# Designing a minibinder for a SKP1-like protein from Cucurbitaceae

Target sequence: MRIVNLRSSENEIFKVSEEVAKQSVVVRIFLEEDDSNNDEITIPLPNISGRLLGMVIEWIVMHVEEKLAEEALHAWKTKFLEDLDLDLLFELIMAANYLEVTDLFHATCQCVADKISGKSPEEIRKIFNITNDFTPEEEAEIRRQNAWVFEPSGSGSGSTSGSK

Starting minibinder: QLPAPYAEALIKLEVGNLRAYLLYRTYRAIVEDKEEARELGEEAREELAEAAESRGVRSSVTLPIERDEDGLYEVTVDLIAFVDEDEDEQ

Structure prediction before any mutation:
Amino acid sequence: MRIVNLRSSENEIFKVSEEVAKQSVVVRIFLEEDDSNNDEITIPLPNISGRLLGMVIEWIVMHVEEKLAEEALHAWKTKFLEDLDLDLLFELIMAANYLEVTDLFHATCQCVADKISGKSPEEIRKIFNITNDFTPEEEAEIRRQNAWVFEPSGSGSGSTSGSK
Amino acid sequence: QLPAPYAEALIKLEVGNLRAYLLYRTYRAIVEDKEEARELGEEAREELAEAAESRGVRSSVTLPIERDEDGLYEVTVDLIAFVDEDEDEQ
């Protein structure tokens, strides 16, 4: 089984087993397309900081190498994410998407949703206005391009005209 | 079929050279039956995931179901759609 060196944007090396590495679909595809006979391979990840890469690897290792019962693993995952602020959670979503670590992508999204759960639409808007600064023109264009998200409930038919 | 829309947000993300935005939308319904709540949530998740996939958009749908003080079930469907603006995406 190969040893995989994952190299961060700062050129920090994270040495992992192939079993851990292949939990990233991006890395797995790279490994499957590599036809070298080397028993150690280095994969550059120029868009992932060492901090974020370390977090992704820790998430994967806990699932792959620690034989925890389902309940204990769930508790660990919850604790791993619970103290991260929104900015770090967004960065982790970006990293999980880039590496295609699907369960981490969904878990971080769940955590974001949990942090804003129960808040009013006005409160949610305030939280996100602090974290980004779209111009009205930018927002309108993105909404137009993604109308399927912002359409009224039920579909694009517009049958619920009284709802705002 | 989706529950009623409740809230939405648009978030700009920049991490290193990666640029993206998130589309957040949540839907809520209150029902009397736990199995109905679960089925509504799962149907909504499937519908939203299919809509995102058909557009080449990665998404996550979360389905918290909570029982309120009146014994009713609140189904929340949180959609996060991820749109990658990375120029290396060609």

Every structure and outcome here is a computer prediction, with no laboratory measurement behind it.

## E8D and A81L

The starting design is the first reference. Its Glu8 forms a salt bridge with target Arg143 and touches Phe150, while its Ala81 meets target Trp148. What happens with a shorter acid at 8 and leucine at 81?

Prediction: The variant is predicted to bind worse. Asp8 keeps the salt bridge but loses Phe150, and Leu81 still meets Trp148. The binder shifts, giving up contacts with target Pro121 and Phe128. Either swap could be responsible.

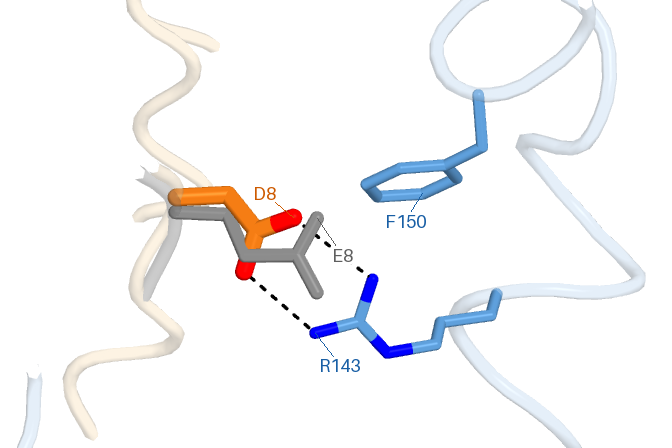
E8D near target Arg143 and Phe150, with the old side chain gray, the new one orange and target residues blue. These views use one predicted model apiece and draw its polar contacts as dashes; only those that persist from model to model count as bonds in the text.

## R55N

Arg55, on the binder's helix, lies against target Trp148. How does the smaller, uncharged asparagine compare?

Prediction: The swap is predicted to be neutral, so the reference stays. Asn55 also touches Trp148, suggesting that this contact needs neither arginine's length nor its charge.

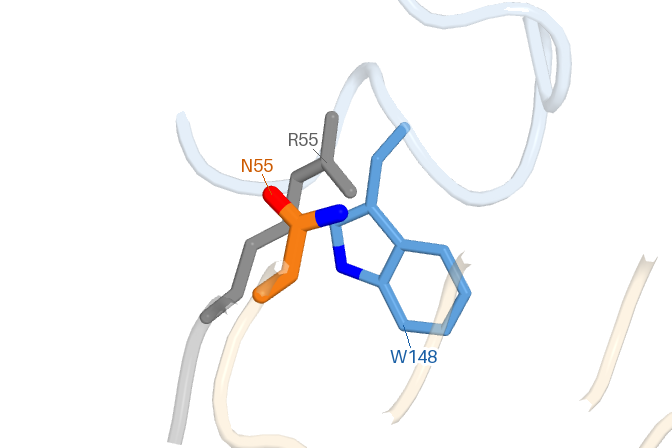
R55N beside target Trp148.

## A20I

Ala20, on the binder's second strand, touches target Met94. What does a larger, branched side chain do here?

Prediction: A20I is predicted to be deleterious. Ile20 reaches no partner beyond Met94, while binder Leu18 loses target Tyr98 and binder Arg58 loses its hydrogen bond to Thr102. The extra bulk may disturb the surrounding fit.

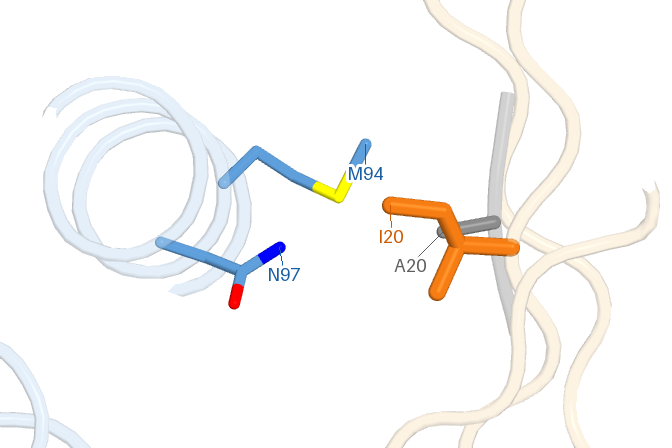
A20I with target Met94 and Asn97.

## L79R and F82L

Binder Leu79 rests against target Trp148 and Val149, and binder Phe82 against Ile93, Met94, Asn97 and Phe105. How does the design fare with arginine at 79 and leucine at 82?

Prediction: It is predicted to bind far worse, and the model cannot place it reliably. A charge against hydrophobic residues is a plausible cause, but this variant cannot separate the swaps.

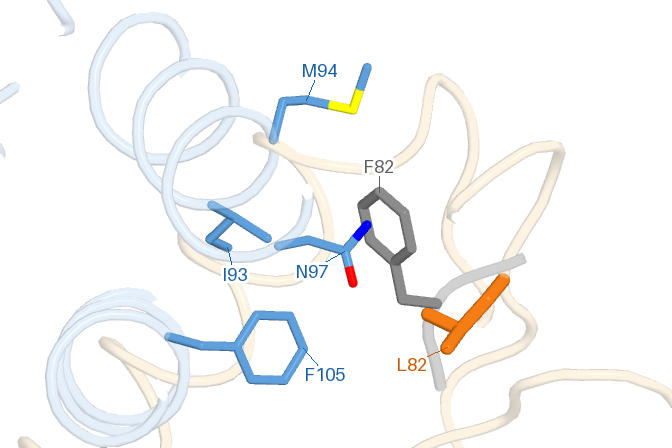
F82L, with the variant laid onto the earlier design's pose, near target Ile93, Met94, Asn97 and Phe105.

## R55H

The reference still has Arg55 against target Trp148. What if a histidine ring takes its place?

Prediction: Modelled binding is essentially unchanged, and Arg55 stays. His55 keeps the Trp148 contact, so a second polar replacement appears to be tolerated.

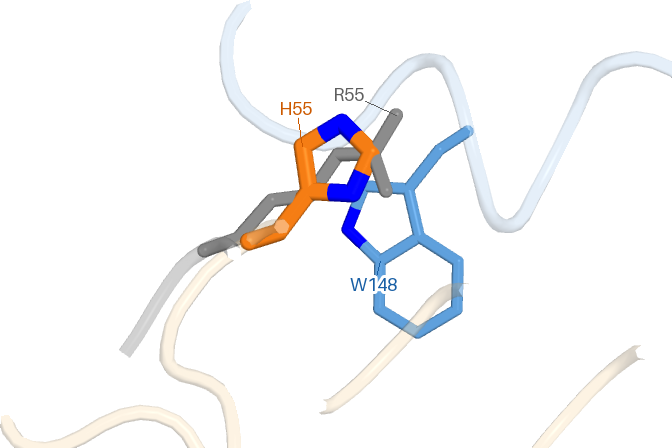
R55H beside target Trp148.

## L23V

Binder Leu23 touches target Asn146, Val149 and Phe150. How does valine, also hydrophobic but shorter, compare?

Prediction: The variant is predicted to bind worse. Val23 retains Val149 and Phe150 but loses Asn146, so leucine's reach probably helps fill this site.

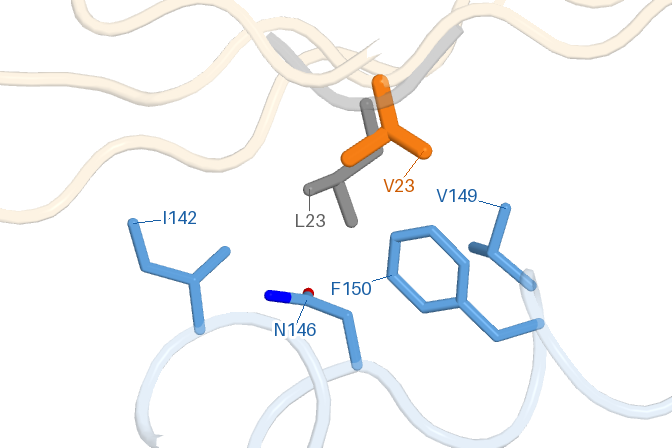
L23V among target Ile142, Asn146, Val149 and Phe150.

## R55M

Methionine is long and flexible like arginine, but nonpolar. What happens when it replaces binder Arg55 against target Trp148?

Prediction: The swap is predicted to be strongly deleterious. Met55 still touches Trp148, but the binder moves, and its Tyr6, Ala7 and Ala9 lose their contacts with target Pro121 and Phe128. Position 55 may prefer polar side chains, although the local contacts do not explain the shift.

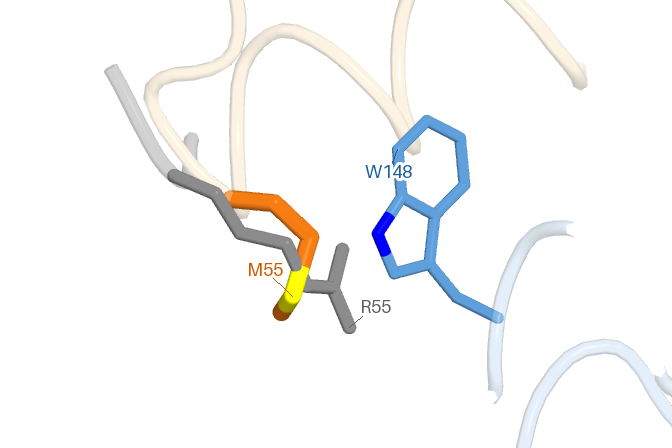
R55M beside target Trp148.

## L79H

Binder Leu79 sits against target Trp148 and Val149. What does histidine do there, with no accompanying swap?

Prediction: Binding is predicted to be far worse, with no trustworthy arrangement of the complex. Both variants with a polar residue at 79 fare this way, which suggests that the patch needs a hydrophobic partner.

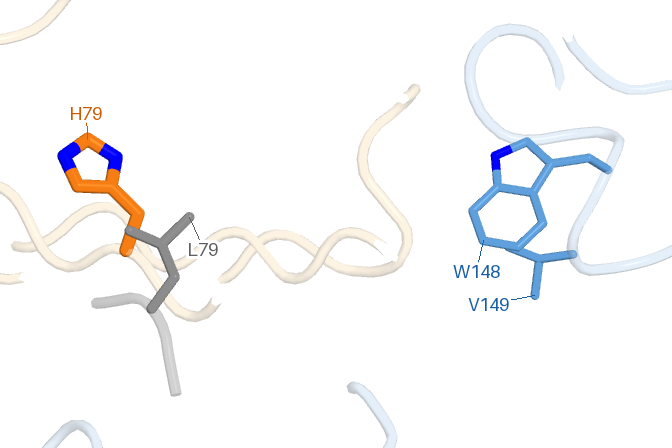
L79H near target Trp148 and Val149.

## S60H

Ser60, on the binder's third strand, hydrogen-bonds to target His106 and touches Cys109. How does a larger polar residue fare?

Prediction: S60H is predicted to be beneficial, and this variant becomes the reference. His60 hydrogen-bonds to both His106 and Gln110 and lies against them and Cys109. The ring seems to span more of this target helix than serine can, outweighing contacts lost elsewhere with target Val112 and Ala113.

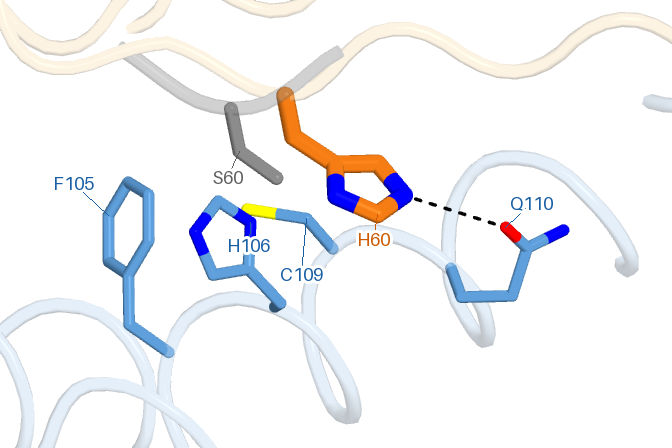
S60H with target Phe105, His106, Cys109 and Gln110.

## R58Y

In the new reference, binder loop residue Arg58 touches target Phe105. What happens with an aromatic tyrosine there?

Prediction: The variant is predicted to bind worse. Tyr58 touches Phe105, His106 and Cys109, but binder His60 loses its hold on His106. Tyrosine may be competing with its neighbor for the same surface.

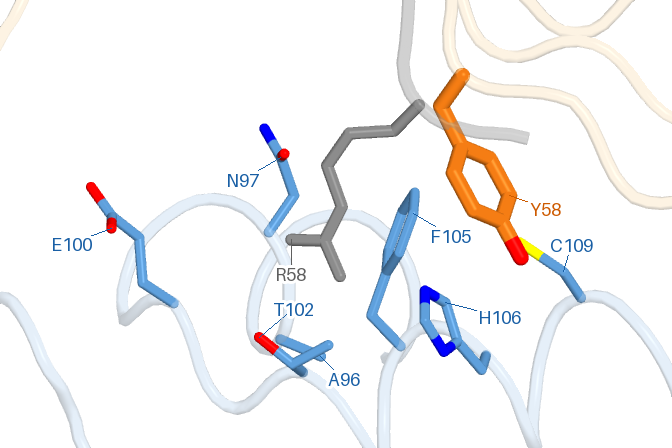
R58Y with target Ala96, Asn97, Glu100, Thr102, Phe105, His106 and Cys109.

## H60A

Binder His60 hydrogen-bonds to target His106 and Gln110 and touches Cys109. What follows from trimming it to alanine?

Prediction: A large loss of binding is predicted. Ala60 keeps only Cys109, and new contacts elsewhere with target Val112 and Ala113 do not compensate. This supports the idea that histidine's size and hydrogen bonding matter here.

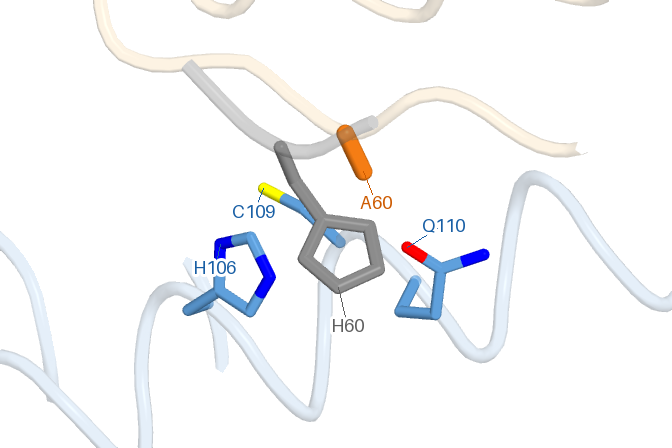
H60A near target His106, Cys109 and Gln110.

## L10I and F82L

Binder Leu10 touches target Phe134, Glu139 and Ile142 and makes a backbone hydrogen bond to Asn132. Binder Phe82 contacts target Ile93, Met94, Asn97 and Phe105. How do isoleucine at 10 and leucine at 82 fare together?

Prediction: The pair is predicted to be beneficial, and both swaps enter the reference. Ile10 trades Glu139 for Arg143 and Phe150 while keeping its other partners, and Leu82 gives up only Ile93. Isoleucine may fit its largely hydrophobic site better, but neither swap can be credited alone. Leucine's acceptance at 82 also points to L79R as the earlier problem.

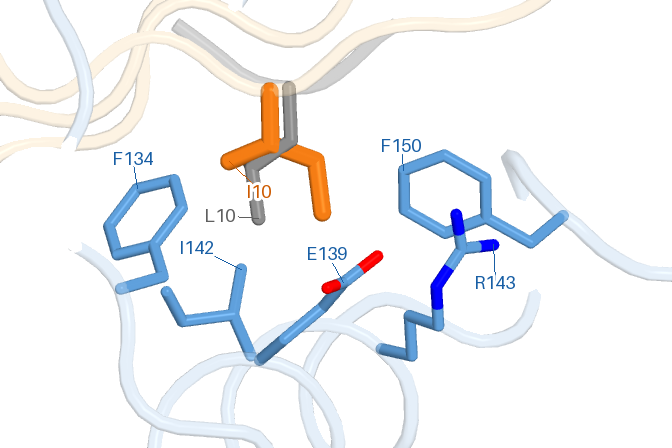
L10I among target Phe134, Glu139, Ile142, Arg143 and Phe150.

## V15F and R58Y

Binder Val15 touches target Glu91 and Met94. Binder Arg58 now forms a salt bridge with target Glu100 as well as touching Phe105. What do aromatic rings at both positions do?

Prediction: Together they are predicted to be deleterious. Phe15 leaves Glu91 and spreads over target Asn47, Ile48, Leu52, Met94, Ala95 and Tyr98. Tyr58 touches Asn97 and Phe105 but cannot form the salt bridge. Since R58Y was unfavorable alone, it may account for the result, leaving the effect of V15F unknown.

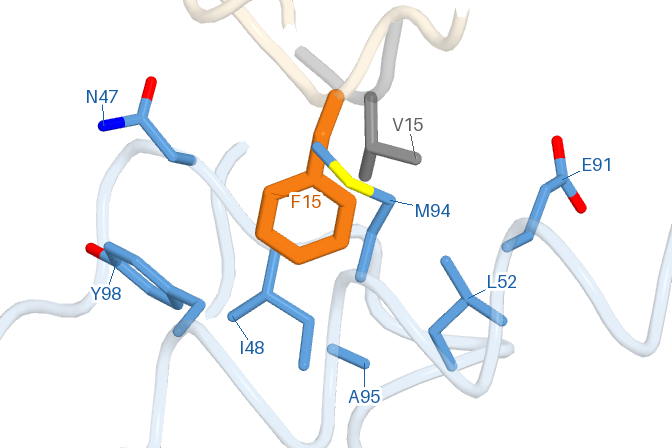
V15F with target Asn47, Ile48, Leu52, Glu91, Met94, Ala95 and Tyr98.

## V15S

What if binder Val15, against target Glu91 and Met94, becomes a small, polar serine?

Prediction: The effect is predicted to be neutral, and Val15 is retained. Ser15 hydrogen-bonds to Glu91 but leaves Met94, which binder Leu18 now touches. The polar gain may roughly balance the lost hydrophobic contact.

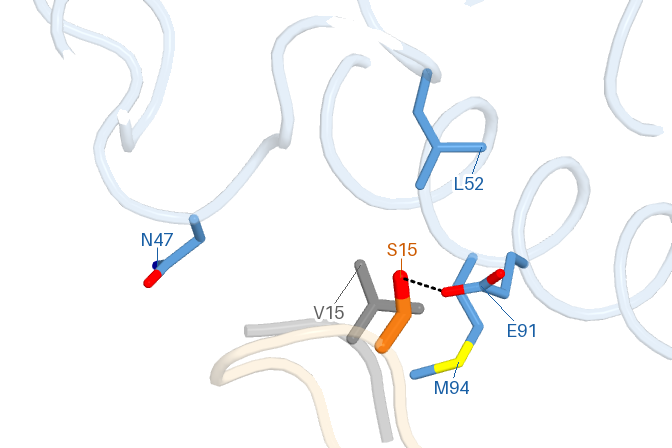
V15S near target Asn47, Leu52, Glu91 and Met94.

## A81L

Binder Ala81 touches target Trp148. How does leucine fare here as the only swap?

Prediction: The variant is predicted to bind about as well as the reference, which stays. Leu81 adds target Val149 while binder Leu23 loses it, perhaps an even trade. This hints that E8D caused the first variant's setback, though the reference has since changed.

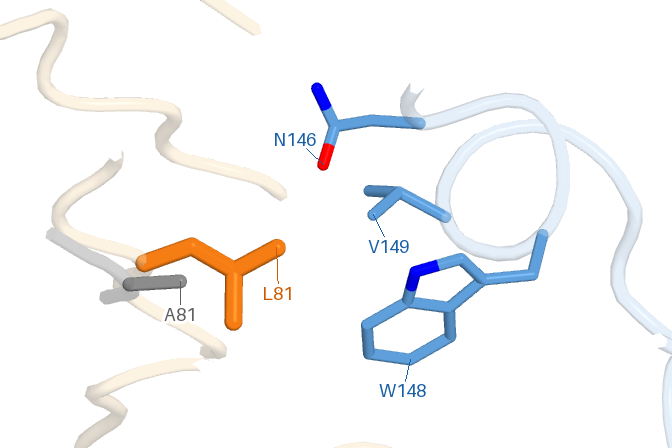
A81L with target Asn146, Trp148 and Val149.

## T62S

Binder Thr62 rests against target Gln110 and Ala113. What does removing its methyl group do?

Prediction: The variant is predicted to bind better and becomes the reference. Ser62 leaves Ala113 and forms a hydrogen bond with Gln110. Without the methyl, the hydroxyl may be freer to turn toward the glutamine.

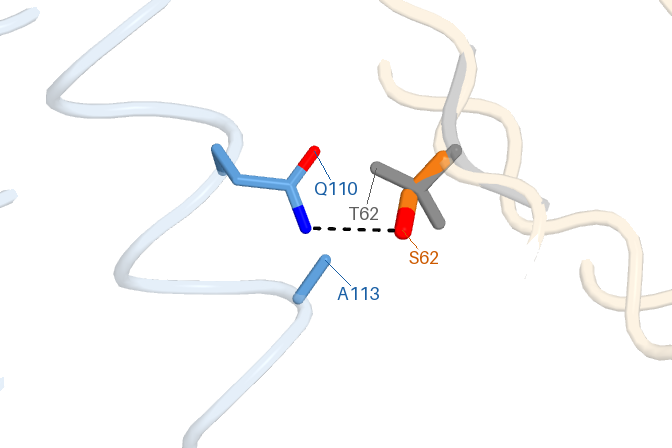
T62S beside target Gln110 and Ala113.

## L18M

Binder Leu18 touches target Asn47 and Tyr98. How does the longer, unbranched methionine compare?

Prediction: L18M is predicted to be neutral and is not kept. Met18 also reaches target Ile48 and Met94, but binder Asn17 loses its backbone hydrogen bond to Asn47. These changes may cancel.

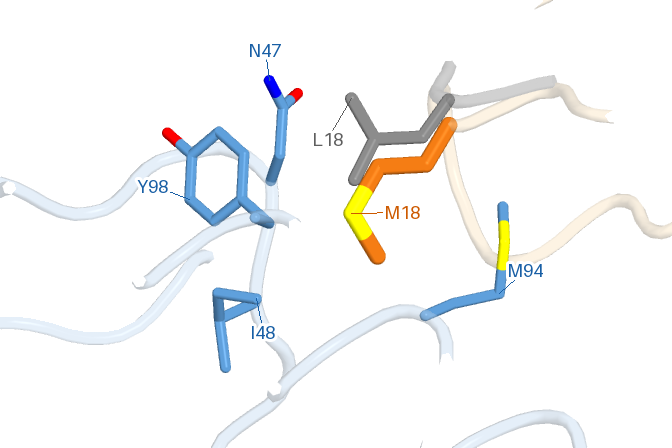
L18M among target Asn47, Ile48, Met94 and Tyr98.

## The final design

The best design carries L10I, S60H, T62S and F82L. It is predicted to bind far better than the starting design, and the model is confident in its interface.

Final sequence: QLPAPYAEAIIKLEVGNLRAYLLYRTYRAIVEDKEEARELGEEAREELAEAAESRGVRSHVSLPIERDEDGLYEVTVDLIALVDEDEDEQ

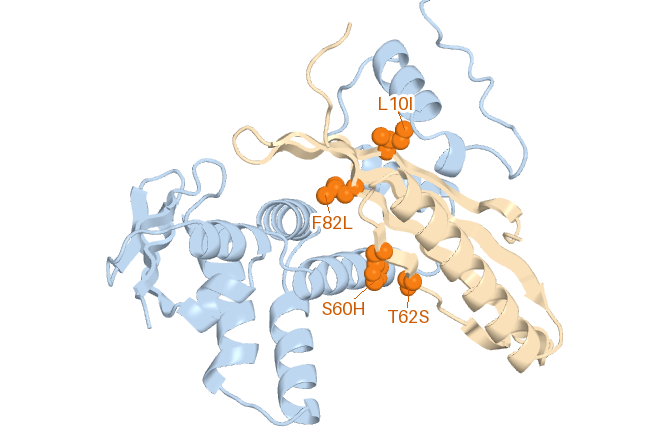
The final complex, with the target pale blue, the binder pale orange and side chains that differ from the start as orange spheres.

## What this target wants from a binder

The predictions favor hydrophobic binder side chains against the target's Trp148, Val149 and Phe150. Leucine suits binder positions 79 and 23, while a polar residue at 79 or the shorter valine at 23 is disfavored. Ile10, against target Phe134, Ile142 and Phe150, and Leu82, against Met94, Asn97 and Phe105, are favored as a pair.

Along the target helix bearing His106 and Gln110, the predictions favor hydrogen bonding, from histidine at binder position 60 and serine at 62. They also support keeping binder Arg58 near target Glu100, a small residue at 20 against Met94 and, less certainly, Glu8 opposite Arg143.

Binder positions 15, 18 and 81 allow some variation, and 55 accepts the polar residues tried. The models argue against methionine at 55, tyrosine at 58, alanine at 60 and isoleucine at 20. Reaching more target residues is not enough for a predicted gain, particularly when a larger side chain costs its neighbors their contacts.